Side-chain substitutions in a minibinder against a carboxymuconolactone decarboxylase-like protein

A binder at this site must cover a few exposed hydrophobic side chains while accommodating the charged, mostly acidic groups around them. The surface is largely helical and belongs to a carboxymuconolactone decarboxylase-like domain-containing protein from Pseudomonadota. A 76-residue minibinder meets it mainly through its second and third helices. All complexes described here are computer models, and all outcomes are predictions from them, not measurements.

Target sequence: MTVIKPLDINEITDPELRELVEKCEELGVPGGEFPRIVARMPEQAKALLKVMLLNFTEGNVDHRLKEIIRIQLARFSEDSYSSGLRSTKARDMGLTEEVIDAGSGDYEDSDFFTEAEKVALRYADQMFLDSSKVDKELYDELKKHYTEAQVMELGAFIALYHGAHMAMRSFGSSQ

Starting binder sequence: SAPRRPLPPRTVELLAELAGLIAQIEDKVMRQKHRRHAKIVRDFGQKGSDPADIEPLIQQLIAYARRQIAEERAAR

The predicted pose of the binder on its target:
Amino acid sequence: MTVIKPLDINEITDPELRELVEKCEELGVPGGEFPRIVARMPEQAKALLKVMLLNFTEGNVDHRLKEIIRIQLARFSEDSYSSGLRSTKARDMGLTEEVIDAGSGDYEDSDFFTEAEKVALRYADQMFLDSSKVDKELYDELKKHYTEAQVMELGAFIALYHGAHMAMRSFGSSQ
Amino acid sequence: SAPRRPLPPRTVELLAELAGLIAQIEDKVMRQKHRRHAKIVRDFGQKGSDPADIEPLIQQLIAYARRQIAEERAAR
């Protein structure tokens, strides 16, 4: 099977795209490989990488929680590239491998997580398994802890990063 | 919330197959994850989801568990 190889940084001539690629590598997510693959579509890559960074590092949902969710999804999706990545920002904020593993495991029975964090992890699991089965009961539980804007932020984050994981797996990267 | 109802026999058979595979997973974190996903899909069925929607999800979970086991065996 042919692997789509990342472009060399020297092949990325658009200055704005090059800055985005470098920022993704410095943050550690989506890393150095994915941005240099999508750089084959430069205008779309700029838009995509901007929204991936914004959705991940900004907003009103805690960045550490998003990193835990991202790794949870990557591990079940069998995306070794994505599951091996770590946000340097989340690490600097104190996120440990023990907490990451708890988020991927039985977070419902863990002492590491608040009820707000548990419901977000549960939402991510149900989104992954079958988003059409996310029901009113779960949304009501989410809204006990999050504003509607935060729920939209969580949903958009999950959809975007799950889609990126699917794409990376199909490209054959990080074998 | 909606009343729980009995699962169809084929759904029960698939869930039993999945449980047997999950028990073979050596990585504790991945075993716990697979068990929780199996529980969530069972709960979908007990809340009345159509077997035509549920059984493919269980088959996908079976495929994931088999790949996890195969990867663990290859790493030995």

Substitutions are always in the binder. Each variant is built on and compared with the baseline, the best design up to that point.

1. Q32H/I40E alters two helix 2 residues: Gln32, which lies against target Gly105 and Asp106, and Ile40, which rests on target Asp125 and Leu129. The modelled interaction gets much weaker, and the variant cannot be placed reliably on the target. A carboxylate beside an aspartate and a leucine is a plausible cause, although the two substitutions are not separated.

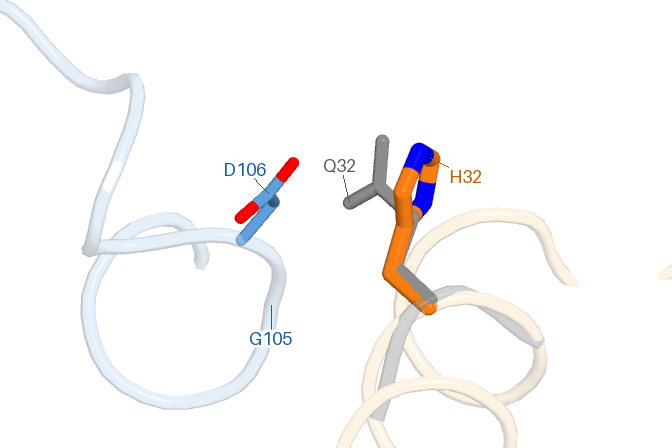
Q32H, overlaid on the earlier design's pose near target Gly105 and Asp106, with the old side chain gray, the new one orange and target residues blue. Throughout, dashed lines are the polar contacts of just the one model drawn; the text counts only contacts that most of the models share.

2. M30S/I40V shortens Met30, which touches target Arg75 from helix 2, and Ile40, which covers target Asp125 and Leu129. The result is a much weaker modelled interaction, with no dependable binding geometry. Both substitutions remove nonpolar surface, so lost packing at either position may be responsible.

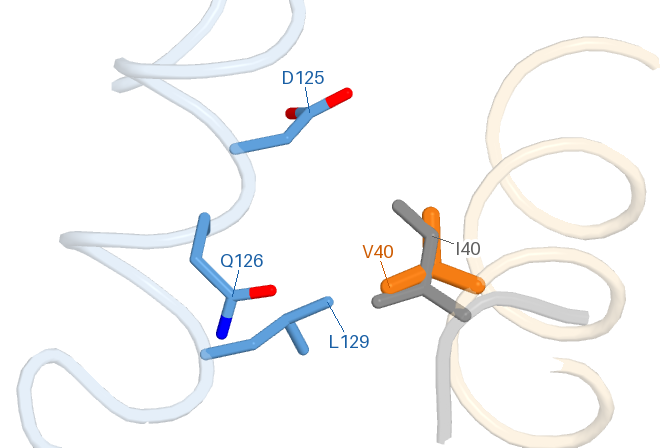
I40V beside target Asp125, Gln126 and Leu129.

3. V41I/F44A changes Val41, which has no stable target contact, and Phe44, which lies on target Gln126 and Lys133, both in helix 2. The modelled interaction weakens, and the binder's placement becomes uncertain. Removal of the aromatic ring is the likelier explanation, but an effect of Ile41 cannot be excluded.

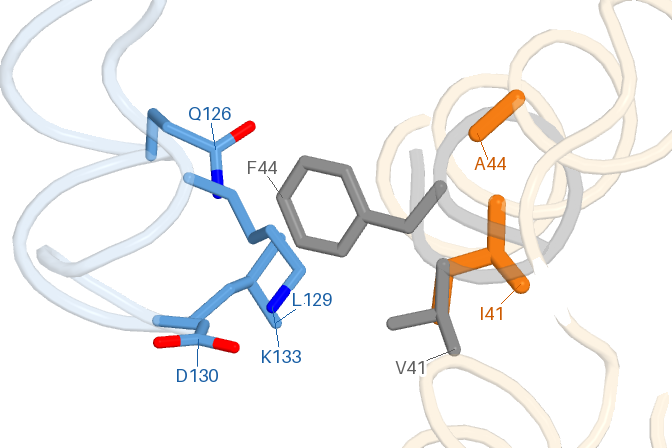
V41I/F44A with target Gln126, Leu129, Asp130 and Lys133.

4. F44W alone replaces the same ring over target Gln126 and Lys133. The modelled interaction gets much stronger, and this variant becomes the baseline. Trp44 retains those partners and also reaches target Leu129 and Asp130, while binder Arg67 stops packing against target Glu78. The larger indole probably covers the leucine and the aliphatic parts of its polar neighbours more fully than a phenyl ring can.

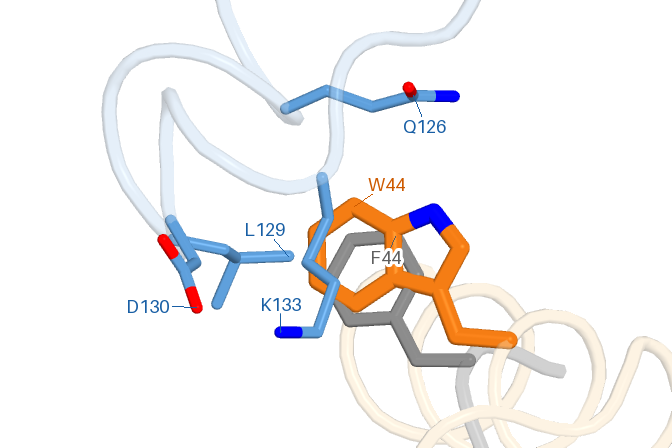
F44W among target Gln126, Leu129, Asp130 and Lys133.

5. Q32V/W44Y replaces Gln32, which touches target Gly105 and Asp106 and now hydrogen-bonds to the latter's backbone, and Trp44, which spans target Gln126, Leu129, Asp130 and Lys133. The pair makes the modelled interaction much weaker. No trustworthy pose emerges, so the cause can only be inferred: valine has no side-chain hydrogen-bond donor, and tyrosine offers less ring surface than tryptophan.

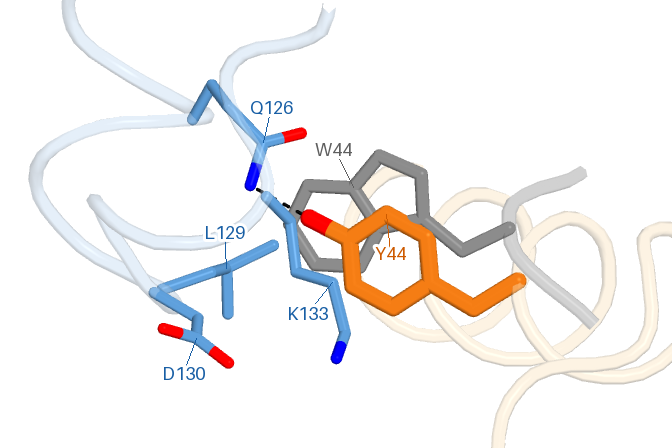
W44Y with target Gln126, Leu129, Asp130 and Lys133.

6. K47H exchanges the lysine at the end of helix 2 that forms salt bridges with target Asp135 and Glu137. The modelled interaction gets weaker. His47 holds no lasting contact, although binder His37 gains one with target Phe128. Histidine, shorter and mostly neutral, is presumably a poor partner for these carboxylates.

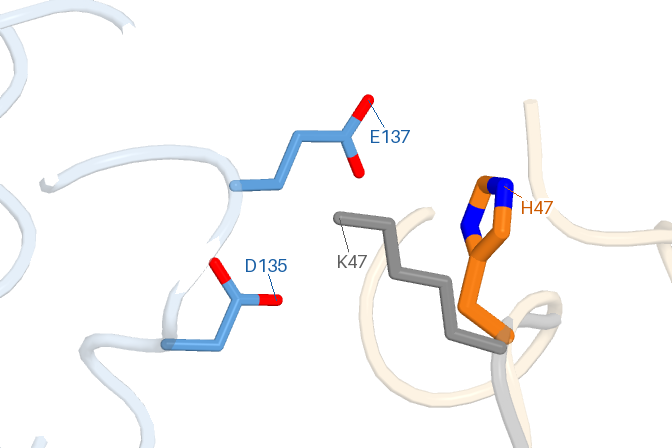
K47H near target Asp135 and Glu137.

7. K47F/D53L puts hydrophobic residues in place of Lys47, paired with target Asp135 and Glu137, and helix 3 residue Asp53, paired with target Lys133. Here the modelled interaction is much weaker. Neither new side chain engages the target steadily, and binder Arg67 packs against target Glu78 but also approaches the like-charged target Arg169. The lost salt bridges probably account for the decline, in unknown proportions.

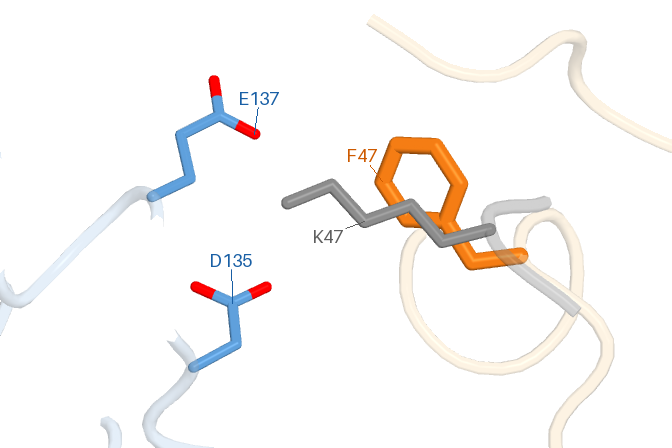
K47F near target Asp135 and Glu137.

8. Y64K/E71A acts on helix 3, where Tyr64 leans on target Phe76 and Glu71 sits near the similarly charged target Glu78. The modelled interaction strengthens, and both substitutions are carried forward. Lys64 still touches target Phe76, hydrogen-bonds to its backbone and forms a salt bridge with target Glu78. Ala71 has no regular partner, and binder Asp53 gains packing against target Lys133. Added attraction and relieved repulsion may both contribute.

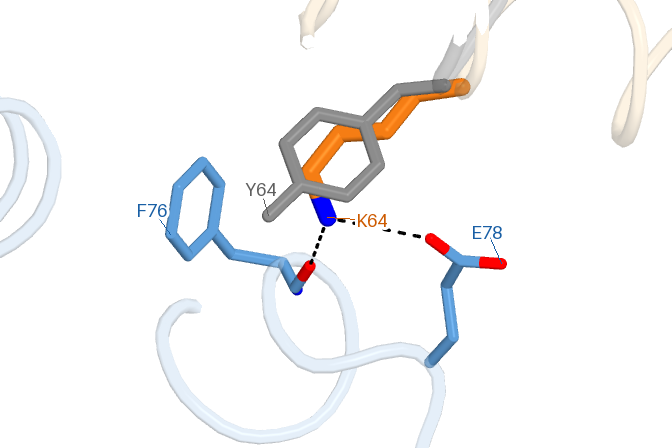
Y64K beside target Phe76 and Glu78.

9. K39L replaces a helix 2 lysine that has no persistent contact with the target. The modelled interaction gets stronger, and Leu39 joins the baseline. The leucine makes no steady contact either, but binder Met30 now meets target Arg75, binder His34 meets target Phe76, and binder Lys33 hydrogen-bonds to the backbone of target Ser104. The effect appears indirect, perhaps through the stability or seating of the helix.

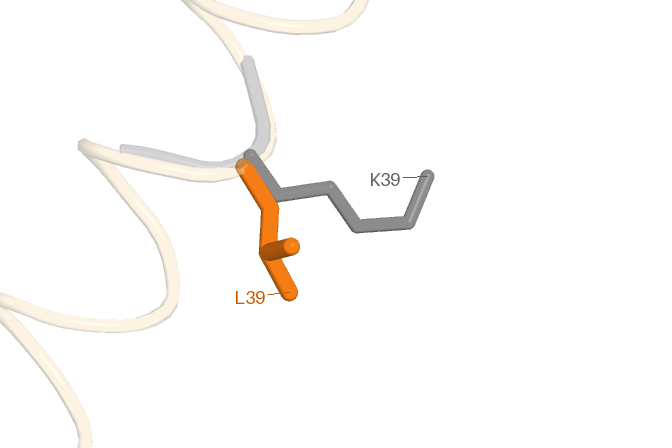
K39L, with no target residue close enough to be drawn.

10. I54D introduces an acid at a helix 3 position that only grazes target Lys133. The modelled interaction is essentially unchanged, and the baseline stands. Asp54 finds no stable partner; binder Gln32 gains a hydrogen bond to the backbone of target Asp106, while binder Asp53 loses its packing against target Lys133. Position 54 seems peripheral to the interface.

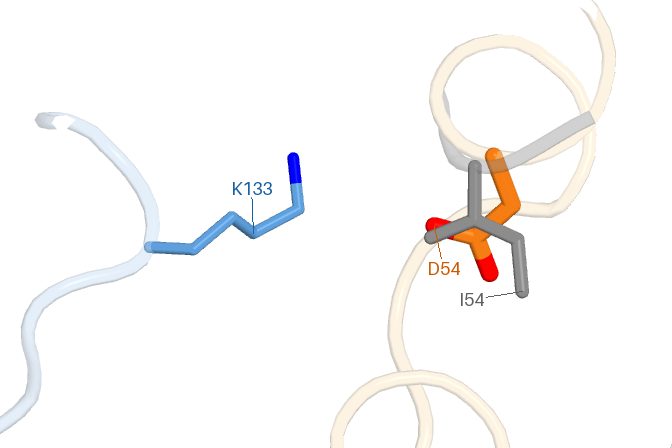
I54D near target Lys133.

11. L57F/R67N changes Leu57, which brushes target Leu129 and Asp130, and Arg67, which forms a salt bridge with target Glu78, both in helix 3. A weaker modelled interaction follows. Phe57 settles against target Leu129, but Asn67 loses contact. Binder His37, Ser49 and Asp53 also lose some packing, and Asp53 comes near the acidic target Asp130. The missing salt bridge, displacement by the larger ring, or both could be at fault.

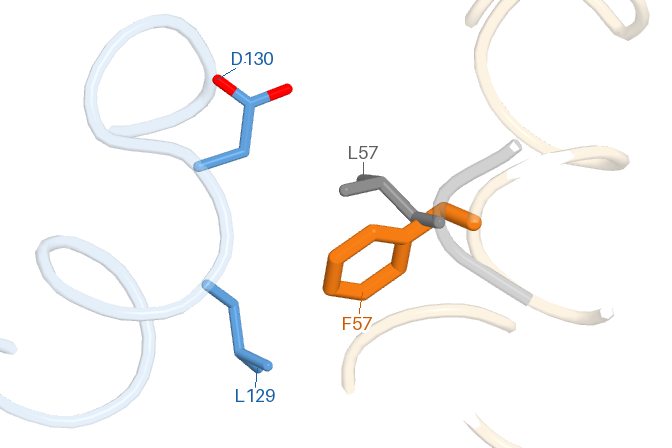
L57F beside target Leu129 and Asp130.

12. Q32W/W44Y enlarges Gln32, next to target Gly105 and Asp106, and shrinks Trp44, which covers target Gln126, Leu129, Asp130 and Lys133. The modelled interaction becomes much weaker. Trp32 keeps the glutamine's partners, whereas Tyr44 retains only target Lys133, and contacts shift at binder Val29, Met30, Lys33 and Arg36. Reduced coverage at position 44 fits the phenylalanine and tryptophan comparison, although W44Y is not tested alone.

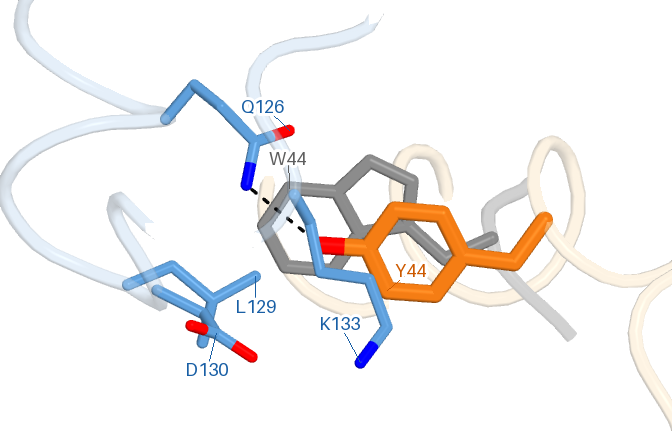
W44Y alongside target Gln126, Leu129, Asp130 and Lys133.

13. L61V trims a helix 3 leucine that rests on target Phe76. The strength of the modelled interaction stays about the same, and Leu61 is retained. Val61 still reaches that ring, which may explain the tolerance. Elsewhere, binder Gln32 gains a hydrogen bond to the target backbone, binder Lys33 loses one, and binder Leu57 packs against target Asp130.

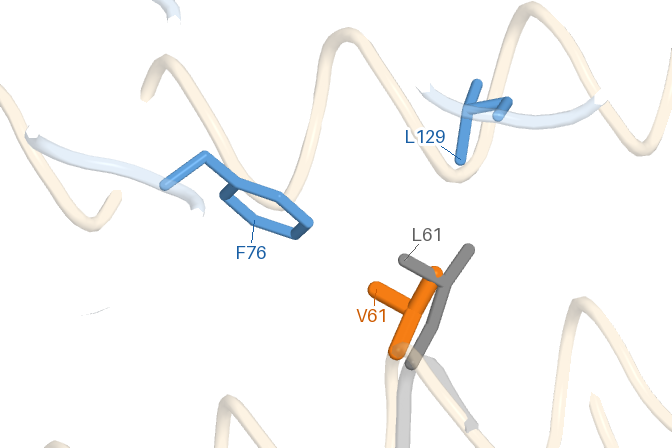
L61V with target Phe76 and Leu129.

14. S1K changes the first residue of the binder's terminal loop, which is in marginal contact with target Glu137. The modelled interaction shows no appreciable change, so Ser1 stays. Lys1 likewise only skims the glutamate, perhaps because a mobile terminus holds a salt bridge poorly.

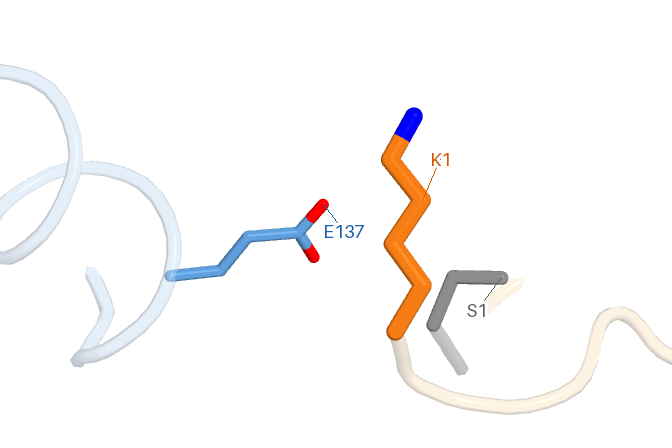
S1K near target Glu137.

15. H34W enlarges the helix 2 histidine that lies against target Phe76. This weakens the modelled interaction. Trp34 touches the same ring, and the contacts do not explain the difference.

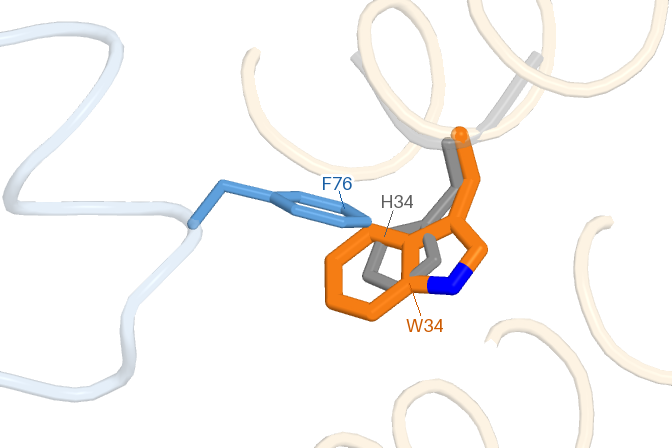
H34W beside target Phe76.

16. V29L lengthens a valine early in helix 2 that sits against target Asp101 and Ser104. The modelled interaction gets weaker. Leu29 keeps only Asp101, binder Met30 parts from target Arg75, and binder Lys33 loses its hydrogen bond to the backbone of target Ser104. The longer side chain may prop this end of the helix away from the surface.

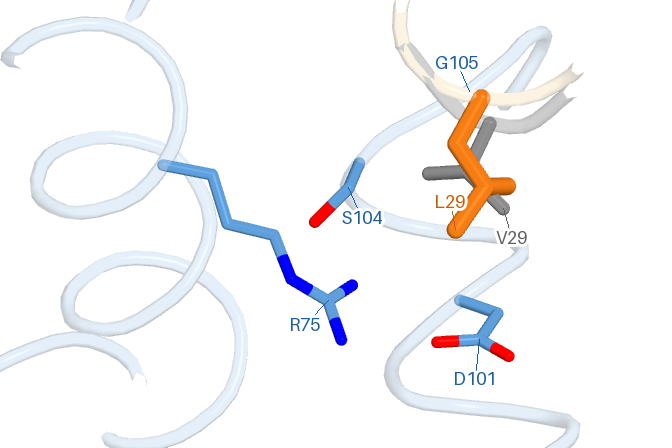
V29L with target Arg75, Asp101, Ser104 and Gly105.

The best design overall is variant 9, which carries K39L/F44W/Y64K/E71A. Its modelled interaction is much stronger than that of the starting design, and its interface is predicted with confidence.

Final binder sequence: SAPRRPLPPRTVELLAELAGLIAQIEDKVMRQKHRRHALIVRDWGQKGSDPADIEPLIQQLIAKARRQIAAERAAR

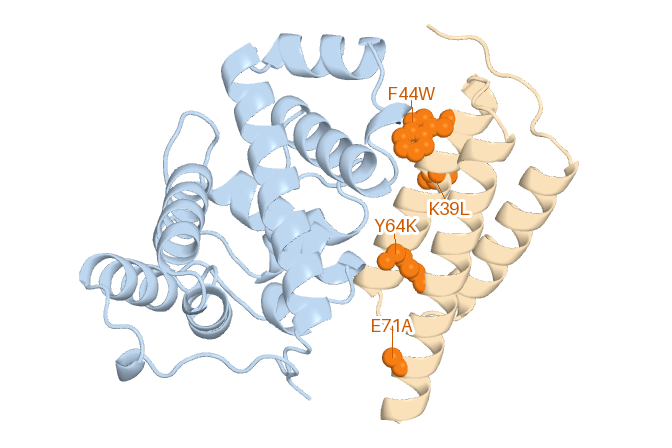
The final complex, with the target pale blue, the binder pale orange and the side chains that differ from the start shown as orange spheres.

The predictions favor a binder that covers the target's Phe76 and Leu129 and complements the charges around them. The clearest preference is for tryptophan at binder position 44, which joins binder His37 and the nonpolar Ile40 over target Leu129. Around target Phe76, the models prefer histidine to tryptophan at binder position 34 and accept either leucine or valine at 61. They also favor a compact valine at 29 and, away from direct contact, leucine over lysine at 39.

For charge pairing, the predictions favor binder Lys47 opposite target Asp135 and Glu137. Evidence from paired substitutions, which is less direct, supports binder Lys64 and Arg67 with a neutral residue at 71 near target Glu78, binder Asp53 opposite target Lys133, and retention of binder Met30, Gln32 and Ile40. The changes to avoid, on these predictions, are smaller side chains at 44, extra bulk at 29 or 34, acids facing the target's carboxylates, and neutral replacements for residues that form salt bridges.